# Shaping a nanobody against the C-terminal domain of RNA polymerase alpha

The surface covered by the binder was a largely helical patch on the C-terminal domain of the RNA polymerase alpha chain from Pedobacter. It combined leucines, an isoleucine, prolines and a tyrosine with a few polar side chains, and it extended onto the tail of the domain. The binder was a 113-residue nanobody.

Target sequence: MEKEDILDIPIEKLGFSSNFRRACDTMNVSTLNDITSVLPEQLINKKGFSYSWLGELSAYLDKKGLLHLLQRP

Starting nanobody: EVQLVESGGGVVQPGGSLRLSCVASRIIYNLLAMAWYRQTPGNQRDWLATIIFERLKLYADSVKGRFTVSRDNAKNTVYLQMNSLRPEDTALYYCRDEIREYWGQGTLVTVSS

Modelled complex:
């Protein structure tokens, strides 16, 4: 399984906290690919976005070697 | 864990410029949301600027057009370029990691004739 294949797995199957999953539902994102394909300006303006949510997301992606997906222009 | 150290403060005349630096430790590499605040005695810390995802920059109206936030990833450093300084910009300036909620110790900027 390629590391990028986890980007299409439903977020609820990836072991995130319940607070993280609720925020994702509010933001109307279902997979990591839904998140990493959104322009940064649009992402920070979504209802449900918080720095706490971003922190959990970035820690997860860092562990998988995928943090660069949030840091590309 | 991130340790933040500000530097570059000092005394400058009105209309002058200063560049502040905030160096983050190399132990933590993912500084996705870094901000600058300032504080005068007896007041809350005021947000000034934030840099998110290396390139998205947000500014308070009071400093827009005069201050610029930037980042050098190779040095784990965030900068605040302050131009056209005024006496009301005199304050203790802090950087903050917005995700981890860490503050630096602050660097003093004094703008006086």
């Amino acid at each position: 399984m390629e590391k990028e294949d986890i980007l299409d797995i439903p977020i609820e199957k990836l072991g995130f906290s319940s607070n993280f999953r609720r925020a994702c539902d509010t933001m109307n994102v279902s997979t990591l690919n839904d998140i990493t394909s959104v322009l940064p300006e649009q992402l920070i303006n979504k209802k449900g976005f918080s720095y706490s949510w971003l922190g959990e997301l970035s820690a997860y992606l860092d562990k998988k070697g995928l943090l660069h997906l949030l840091q590309r222009p | 864990e991130v340790q933040l150290v500000e530097s570059g403060g000092g005394v400058v005349q009105p209309g002058g410029s200063l560049r502040l630096s905030c160096v983050a430790s190399r132990i933590i590499y993912n500084l996705l949301a870094m901000a600058w605040y300032r504080q005068t005695p007896g007041n809350q810390r005021d947000w000034l600027a934030t840099i998110i995802f290396e390139r998205l920059k947000l500014y308070a109206d009071s400093v827009k057009g005069r201050f610029t936030v930037s980042r050098d990833n190779a040095k784990n450093t965030v900068y605040l370029q302050m131009n056209s300084l005024r006496p009301e910009d005199t304050a203790l300036y802090y950087c903050r990691d917005e995700i981890r909620e860490y503050w630096g110790q602050g660097t003093l900027v004094t703008v006086s004739s």

All structures were computed, and the effect of each mutation was read from a model's assessment of the interface, with nothing measured. Residues are numbered sequentially along each chain, without an antibody numbering scheme.

At the start, the nanobody's CDR2 lay over target P40, E41, I44, Y51, L54 and L70. CDR1 reached target Y51, L54, L67 and Q71, while CDR3 met target Y51, L54 and G55. Every mutation was made in the nanobody, and each mutant was compared with the incumbent, the best design up to that point.

## 1. T50G and F53L

The CDR2 pair T50G and F53L was computed to be favorable. T50 had only grazed target Y51, and glycine made no lasting contact. F53 had spread across target P40, I44, L54 and L70, whereas leucine kept just P40 and L54. Binder L56 gained target P40, and binder N30 lost target L67. Smaller side chains may have let the loop settle better, although the credit could not be divided between them. This mutant became the incumbent.

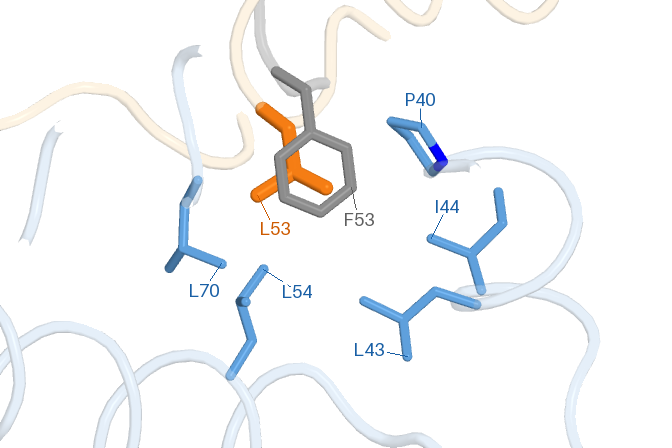
F53L is shown with the old side chain in gray, the new one in orange, and target P40, L43, I44, L54 and L70 in blue. Each close-up shows one of several predicted models, with close polar atoms joined by dashes; only those that persist from model to model count as bonds in the text.

## 2. E54Q

E54Q, in CDR2, was predicted to be neutral. Glutamine rested against target Q71 as glutamate had, and neighboring binder R55 picked up target P40. The two side chains have nearly the same shape, so the negative charge seemed dispensable. The incumbent stayed.

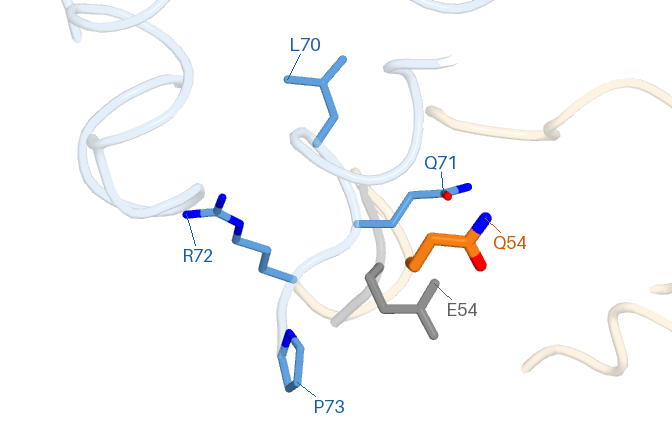
E54Q is shown beside target L70, Q71, R72 and P73.

## 3. R55Q and L56K

Together, R55Q and L56K underperformed in silico. Glutamine gave up the arginine's contact with target P73. Lysine kept target E41 and I44 and formed a salt bridge with E41, but lost target P40. An exposed ion pair may have been poor compensation for packing against two prolines, though either mutation could have been responsible. Neither was kept.

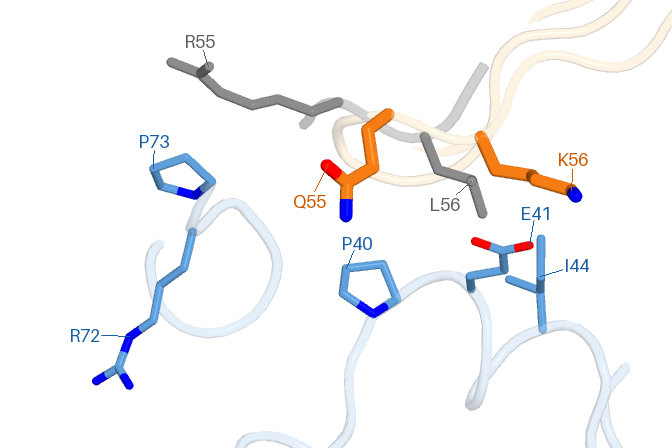
L56K and R55Q are shown with target P40, E41, I44, R72 and P73.

## 4. E54L and L58F

Combining E54L with L58F in CDR2 was computed to be unfavorable. Leucine at binder position 54 still lay against target Q71, and phenylalanine packed on target I44, which L58 had only brushed. The contacts offered no clear explanation for the decline, and the incumbent remained.

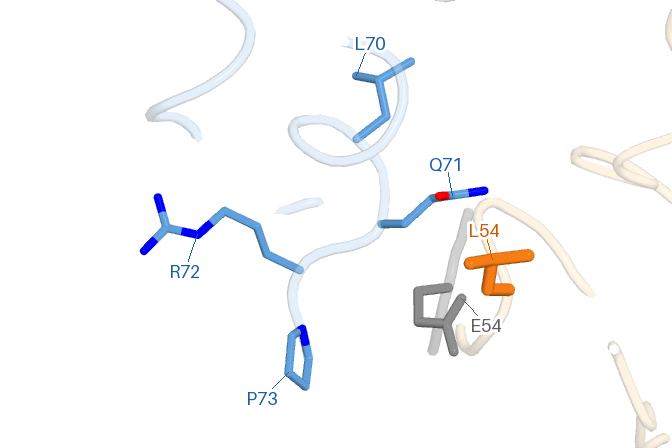
E54L is shown near target L70, Q71, R72 and P73.

## 5. I52W and E54F

I52W with E54F was predicted to be severely damaging. Binder I52 had sat against target I44 and Y51, and binder E54 against target Q71. With both replaced, the model could not place the nanobody reliably, so there were no new contacts to interpret. Two large rings may have crowded CDR2, and the pair was discarded.

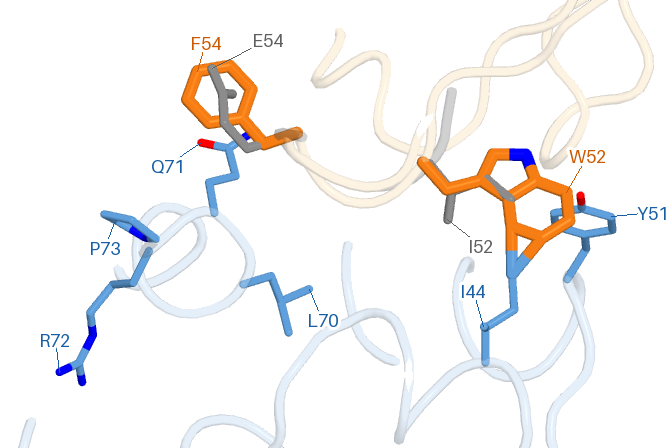
I52W and E54F are shown with target I44, Y51, L70, Q71, R72 and P73.

## 6. L58K

L58K was predicted to be tolerated, with no clear gain. Like leucine, lysine only skimmed target I44. Elsewhere, binder Y29 gained target D62 and binder L56 lost target P40. Position 58 probably lay far enough toward the rim for a charge to stay in water. The incumbent kept its leucine.

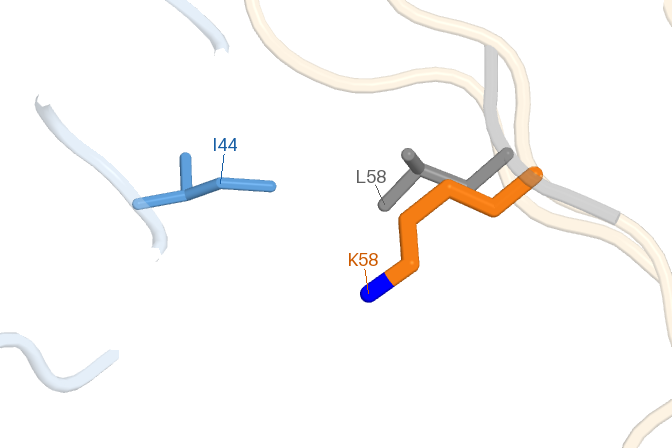
L58K is shown next to target I44.

## 7. L32G and E98Q

L32G in CDR1 together with E98Q in CDR3 was computed to be strongly unfavorable. L32 had lightly touched target S58, L67 and Q71, and E98 had packed against target Y51. The mutant had no dependable binding pose. Glycine might have left a cavity or loosened CDR1, but the lost charge at position 98 could also have mattered. Both were dropped.

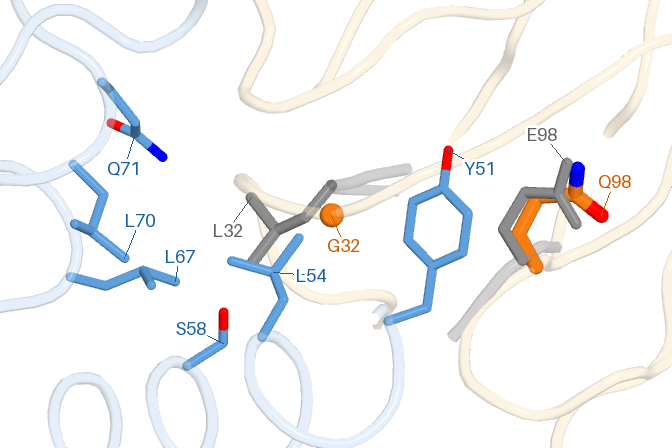
L32G and E98Q are shown with target Y51, L54, S58, L67, L70 and Q71.

## 8. I99V

The CDR3 mutation I99V was predicted to be deleterious. Isoleucine had packed against target L54 and G55, while valine, one carbon shorter, made only glancing contact with target Y51 and G55. Glycine leaves a helix surface open to close approach, and the longer side chain probably filled that space better. I99 was retained.

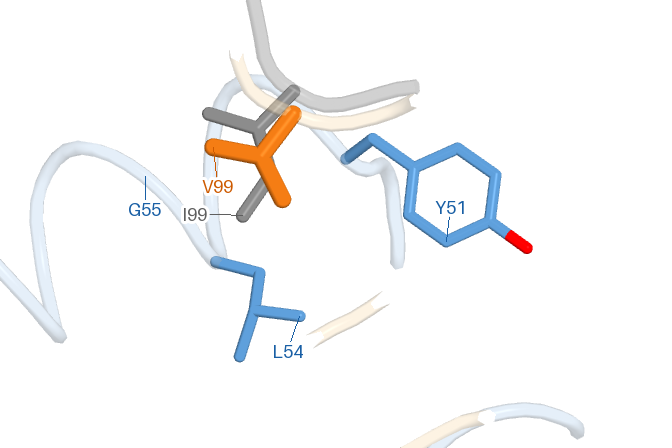
I99V is shown against target Y51, L54 and G55.

## 9. L56V

L56V outperformed the incumbent in silico. Valine covered the same target residues as leucine: P40, E41 and I44. The new contacts came from its CDR2 neighbors. Binder E54 formed a hydrogen bond to target Q71, and binder R55 gained both packing on target P40 and a salt bridge with target E41. The compact, beta-branched side chain may have positioned the loop better. L56V was carried forward.

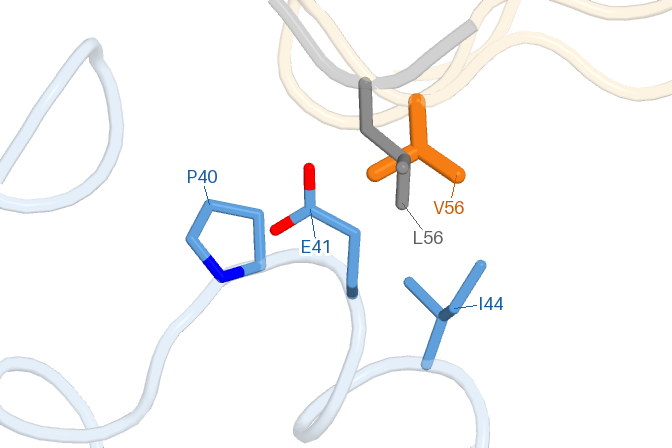
L56V is shown with target P40, E41 and I44.

## 10. L53F

Restoring phenylalanine with L53F was predicted to be strongly deleterious. Leucine had contacted target P40 and L54, and the ring added target L43, I44, F49 and L70. More contacts did not make a better modelled interface, perhaps because the ring wedged into the hydrophobic patch at the expense of the surrounding fit. This single mutation showed that leucine was preferred alongside binder G50 and V56, and it stayed.

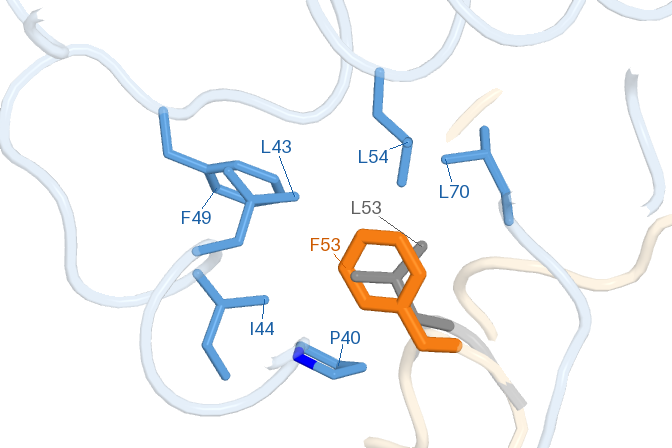
L53F is shown among target P40, L43, I44, F49, L54 and L70.

## 11. E54L

On its own, E54L was computed to be neutral. Leucine kept the packing against target Q71 but could not form the hydrogen bond, which therefore seemed to contribute little. This cast suspicion on L58F in mutant 4, although the background had since changed. The incumbent was unchanged.

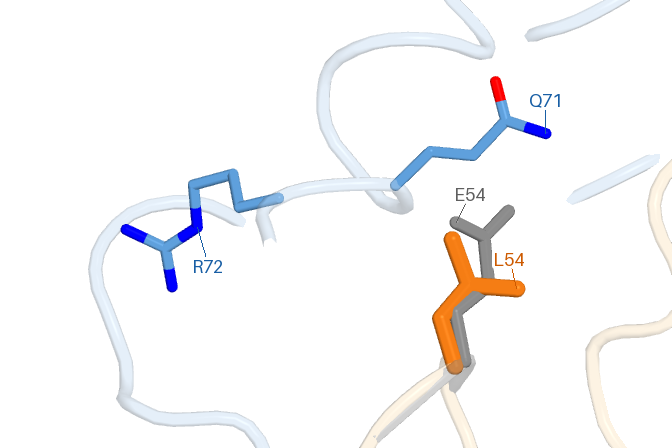
E54L is shown beside target Q71 and R72.

## 12. L32R

L32R heavily underperformed in silico. Binder L32 had made light contacts with target L54, S58, L67, L70 and Q71, and with arginine the model found no convincing arrangement of the complex. A long, charged side chain was probably hard to accommodate among those target leucines. The mutation was rejected.

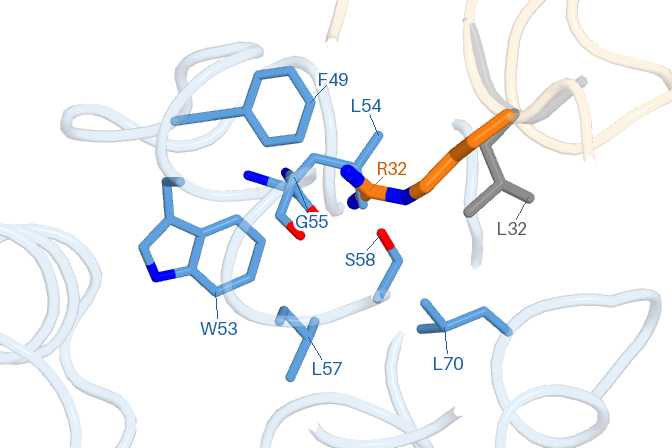
L32R, laid onto the incumbent's pose, is shown with target F49, W53, L54, G55, L57, S58 and L70.

## 13. Y29S

Y29S, in CDR1, was predicted to be advantageous. Tyrosine had packed on target D62 and L67, whereas serine just reached D62. Across the interface, binder R55 gained target P73. A small polar residue may have suited the space beside the aspartate better than a ring, though the contacts alone did not explain the gain. This mutant became the incumbent.

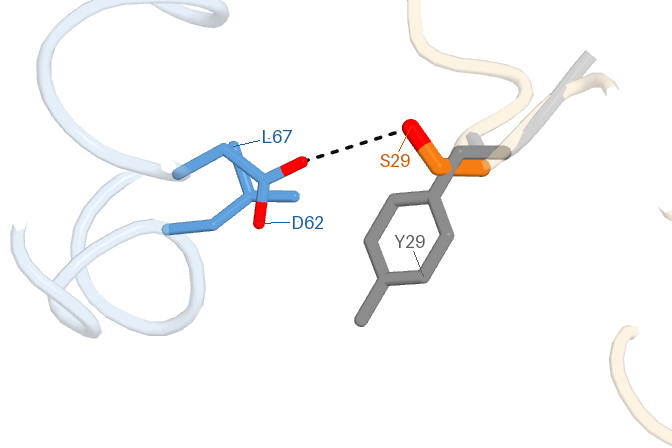
Y29S is shown near target D62 and L67.

## 14. R55K

The conservative mutation R55K was predicted to be neutral. Arginine had packed on target P40 and P73 and formed a salt bridge with target E41. Lysine kept only P73, adding a hydrogen bond to its backbone, while binder E54 lost its hydrogen bond to target Q71. A long, positive side chain apparently had more than one way to fit. Arginine remained.

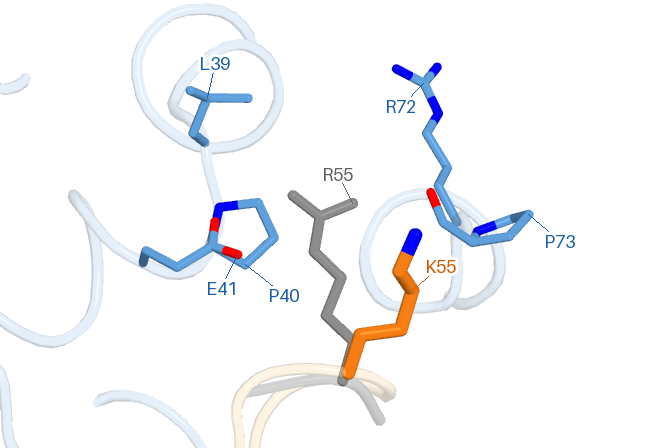
R55K is shown with target L39, P40, E41, R72 and P73.

## 15. L32I

L32I was computed to be unfavorable. Leucine had packed on target L70, while isoleucine met target L54, S58 and L67 instead. Binder I52 also gained target I44, and binder I99 gained target Y51. Since the two isomers are similarly hydrophobic, shape was the likely cause, with branching nearer the backbone drawing the side chain away from L70. L32 was kept.

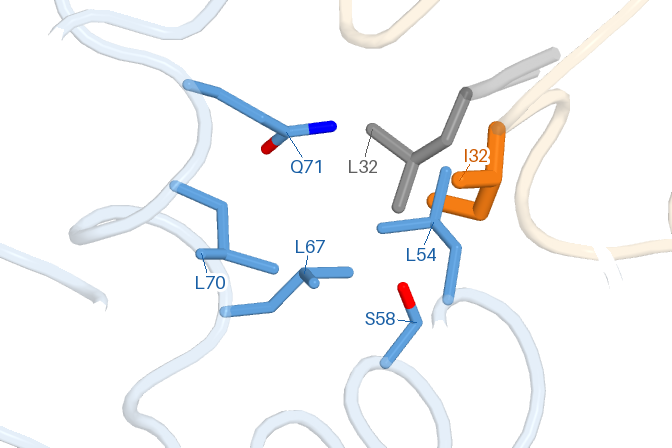
L32I is shown among target L54, S58, L67, L70 and Q71.

## 16. I52L and E54G

The pair I52L and E54G was predicted to be deleterious. Leucine added target I44 to the existing contact with target Y51. Glycine lost the hydrogen bond and most of the packing with target Q71, which binder L32 and R71 now contacted, the latter through a hydrogen bond. Altered branching or a more flexible CDR2 could have been responsible. Neither mutation was retained.

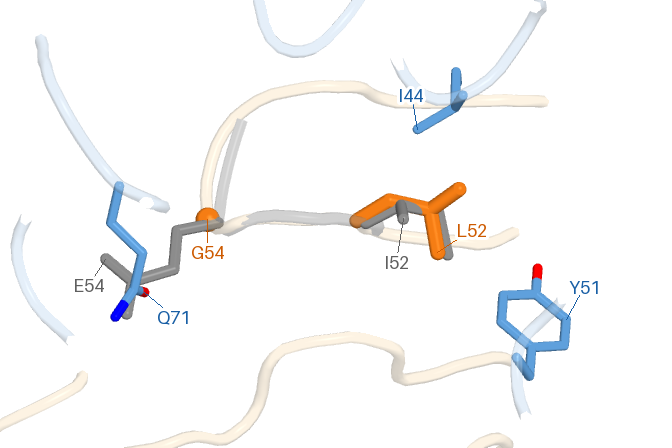
I52L and E54G are shown with target I44, Y51 and Q71.

## 17. R55W

R55W underperformed the incumbent in silico. Tryptophan packed on target P40 and E41 but lost the salt bridge and target P73. Binder I52 gained target I44, and binder E54 gained target R72 while losing its hydrogen bond to target Q71. Lysine had managed without those two polar bonds, so the loss of P73 or of a flexible positive side chain was the likelier cause. The incumbent stood.

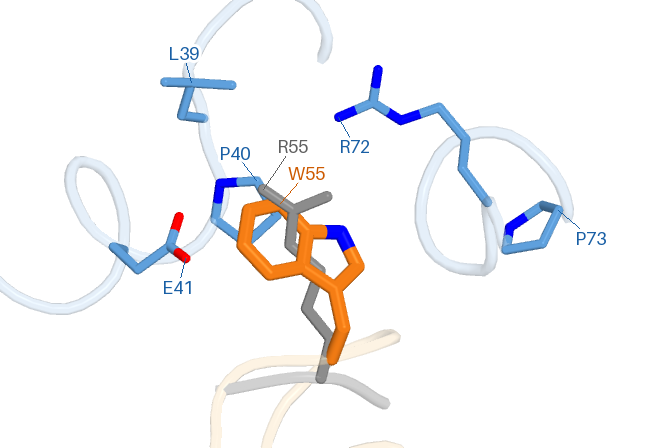
R55W is shown with target L39, P40, E41, R72 and P73.

## 18. I52L and L58K

I52L paired with L58K was predicted to be damaging. L52 again touched target I44 as well as Y51, and binder L53 also gained I44. Lysine traded the packing of L58 on target I44 for faint contacts with I44 and N45. Because L58K had been tolerated earlier and both I52L mutants declined, I52L was the more likely cause, although it was never tested alone. The pair was not kept.

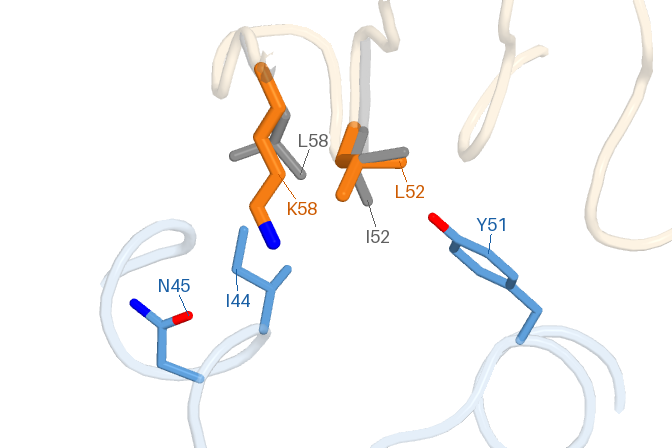
I52L and L58K are shown with target I44, N45 and Y51.

## What the predictions favored

The best design was mutant 13, which carried Y29S, T50G, F53L and L56V. It far outperformed the starting nanobody in silico, and its interface was modelled with confidence.

Final nanobody: EVQLVESGGGVVQPGGSLRLSCVASRIISNLLAMAWYRQTPGNQRDWLAGIILERVKLYADSVKGRFTVSRDNAKNTVYLQMNSLRPEDTALYYCRDEIREYWGQGTLVTVSS

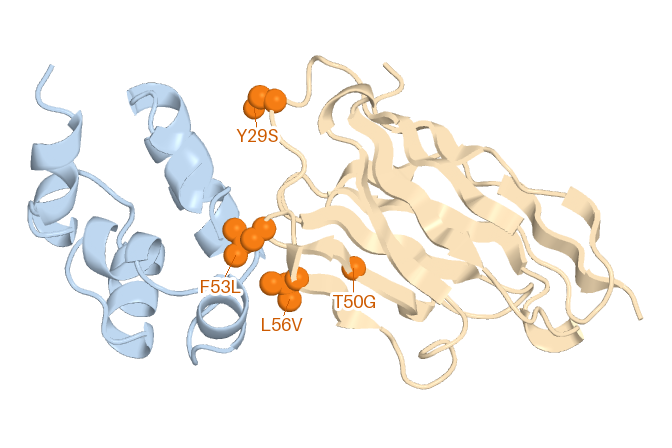
The final complex is shown with the target in pale blue, the nanobody in pale orange, and side chains that differ from the start as orange spheres.

The predictions favored closely fitted aliphatic side chains at the center of the interface: binder L32 on target L70, L53 on target P40 and L54, V56 on target P40, E41 and I44, and I99 on target L54 and G55. Target Y51 was covered by binder A33, I52 and E98. Isoleucine appeared preferable at position 52, though that evidence came only from double mutants.

The rim allowed more variety. Binder position 54 accepted glutamate, glutamine or leucine against target Q71, and position 58 accepted leucine or lysine near target I44. Position 55 favored arginine or lysine reaching target P73, and position 29 favored serine over tyrosine near target D62.

The changes to avoid were an aromatic ring at binder position 53 or 55, arginine or isoleucine at 32, and shortening at 99. For this target, the predictions favored side chains of the right size and shape over those that merely touched more residues.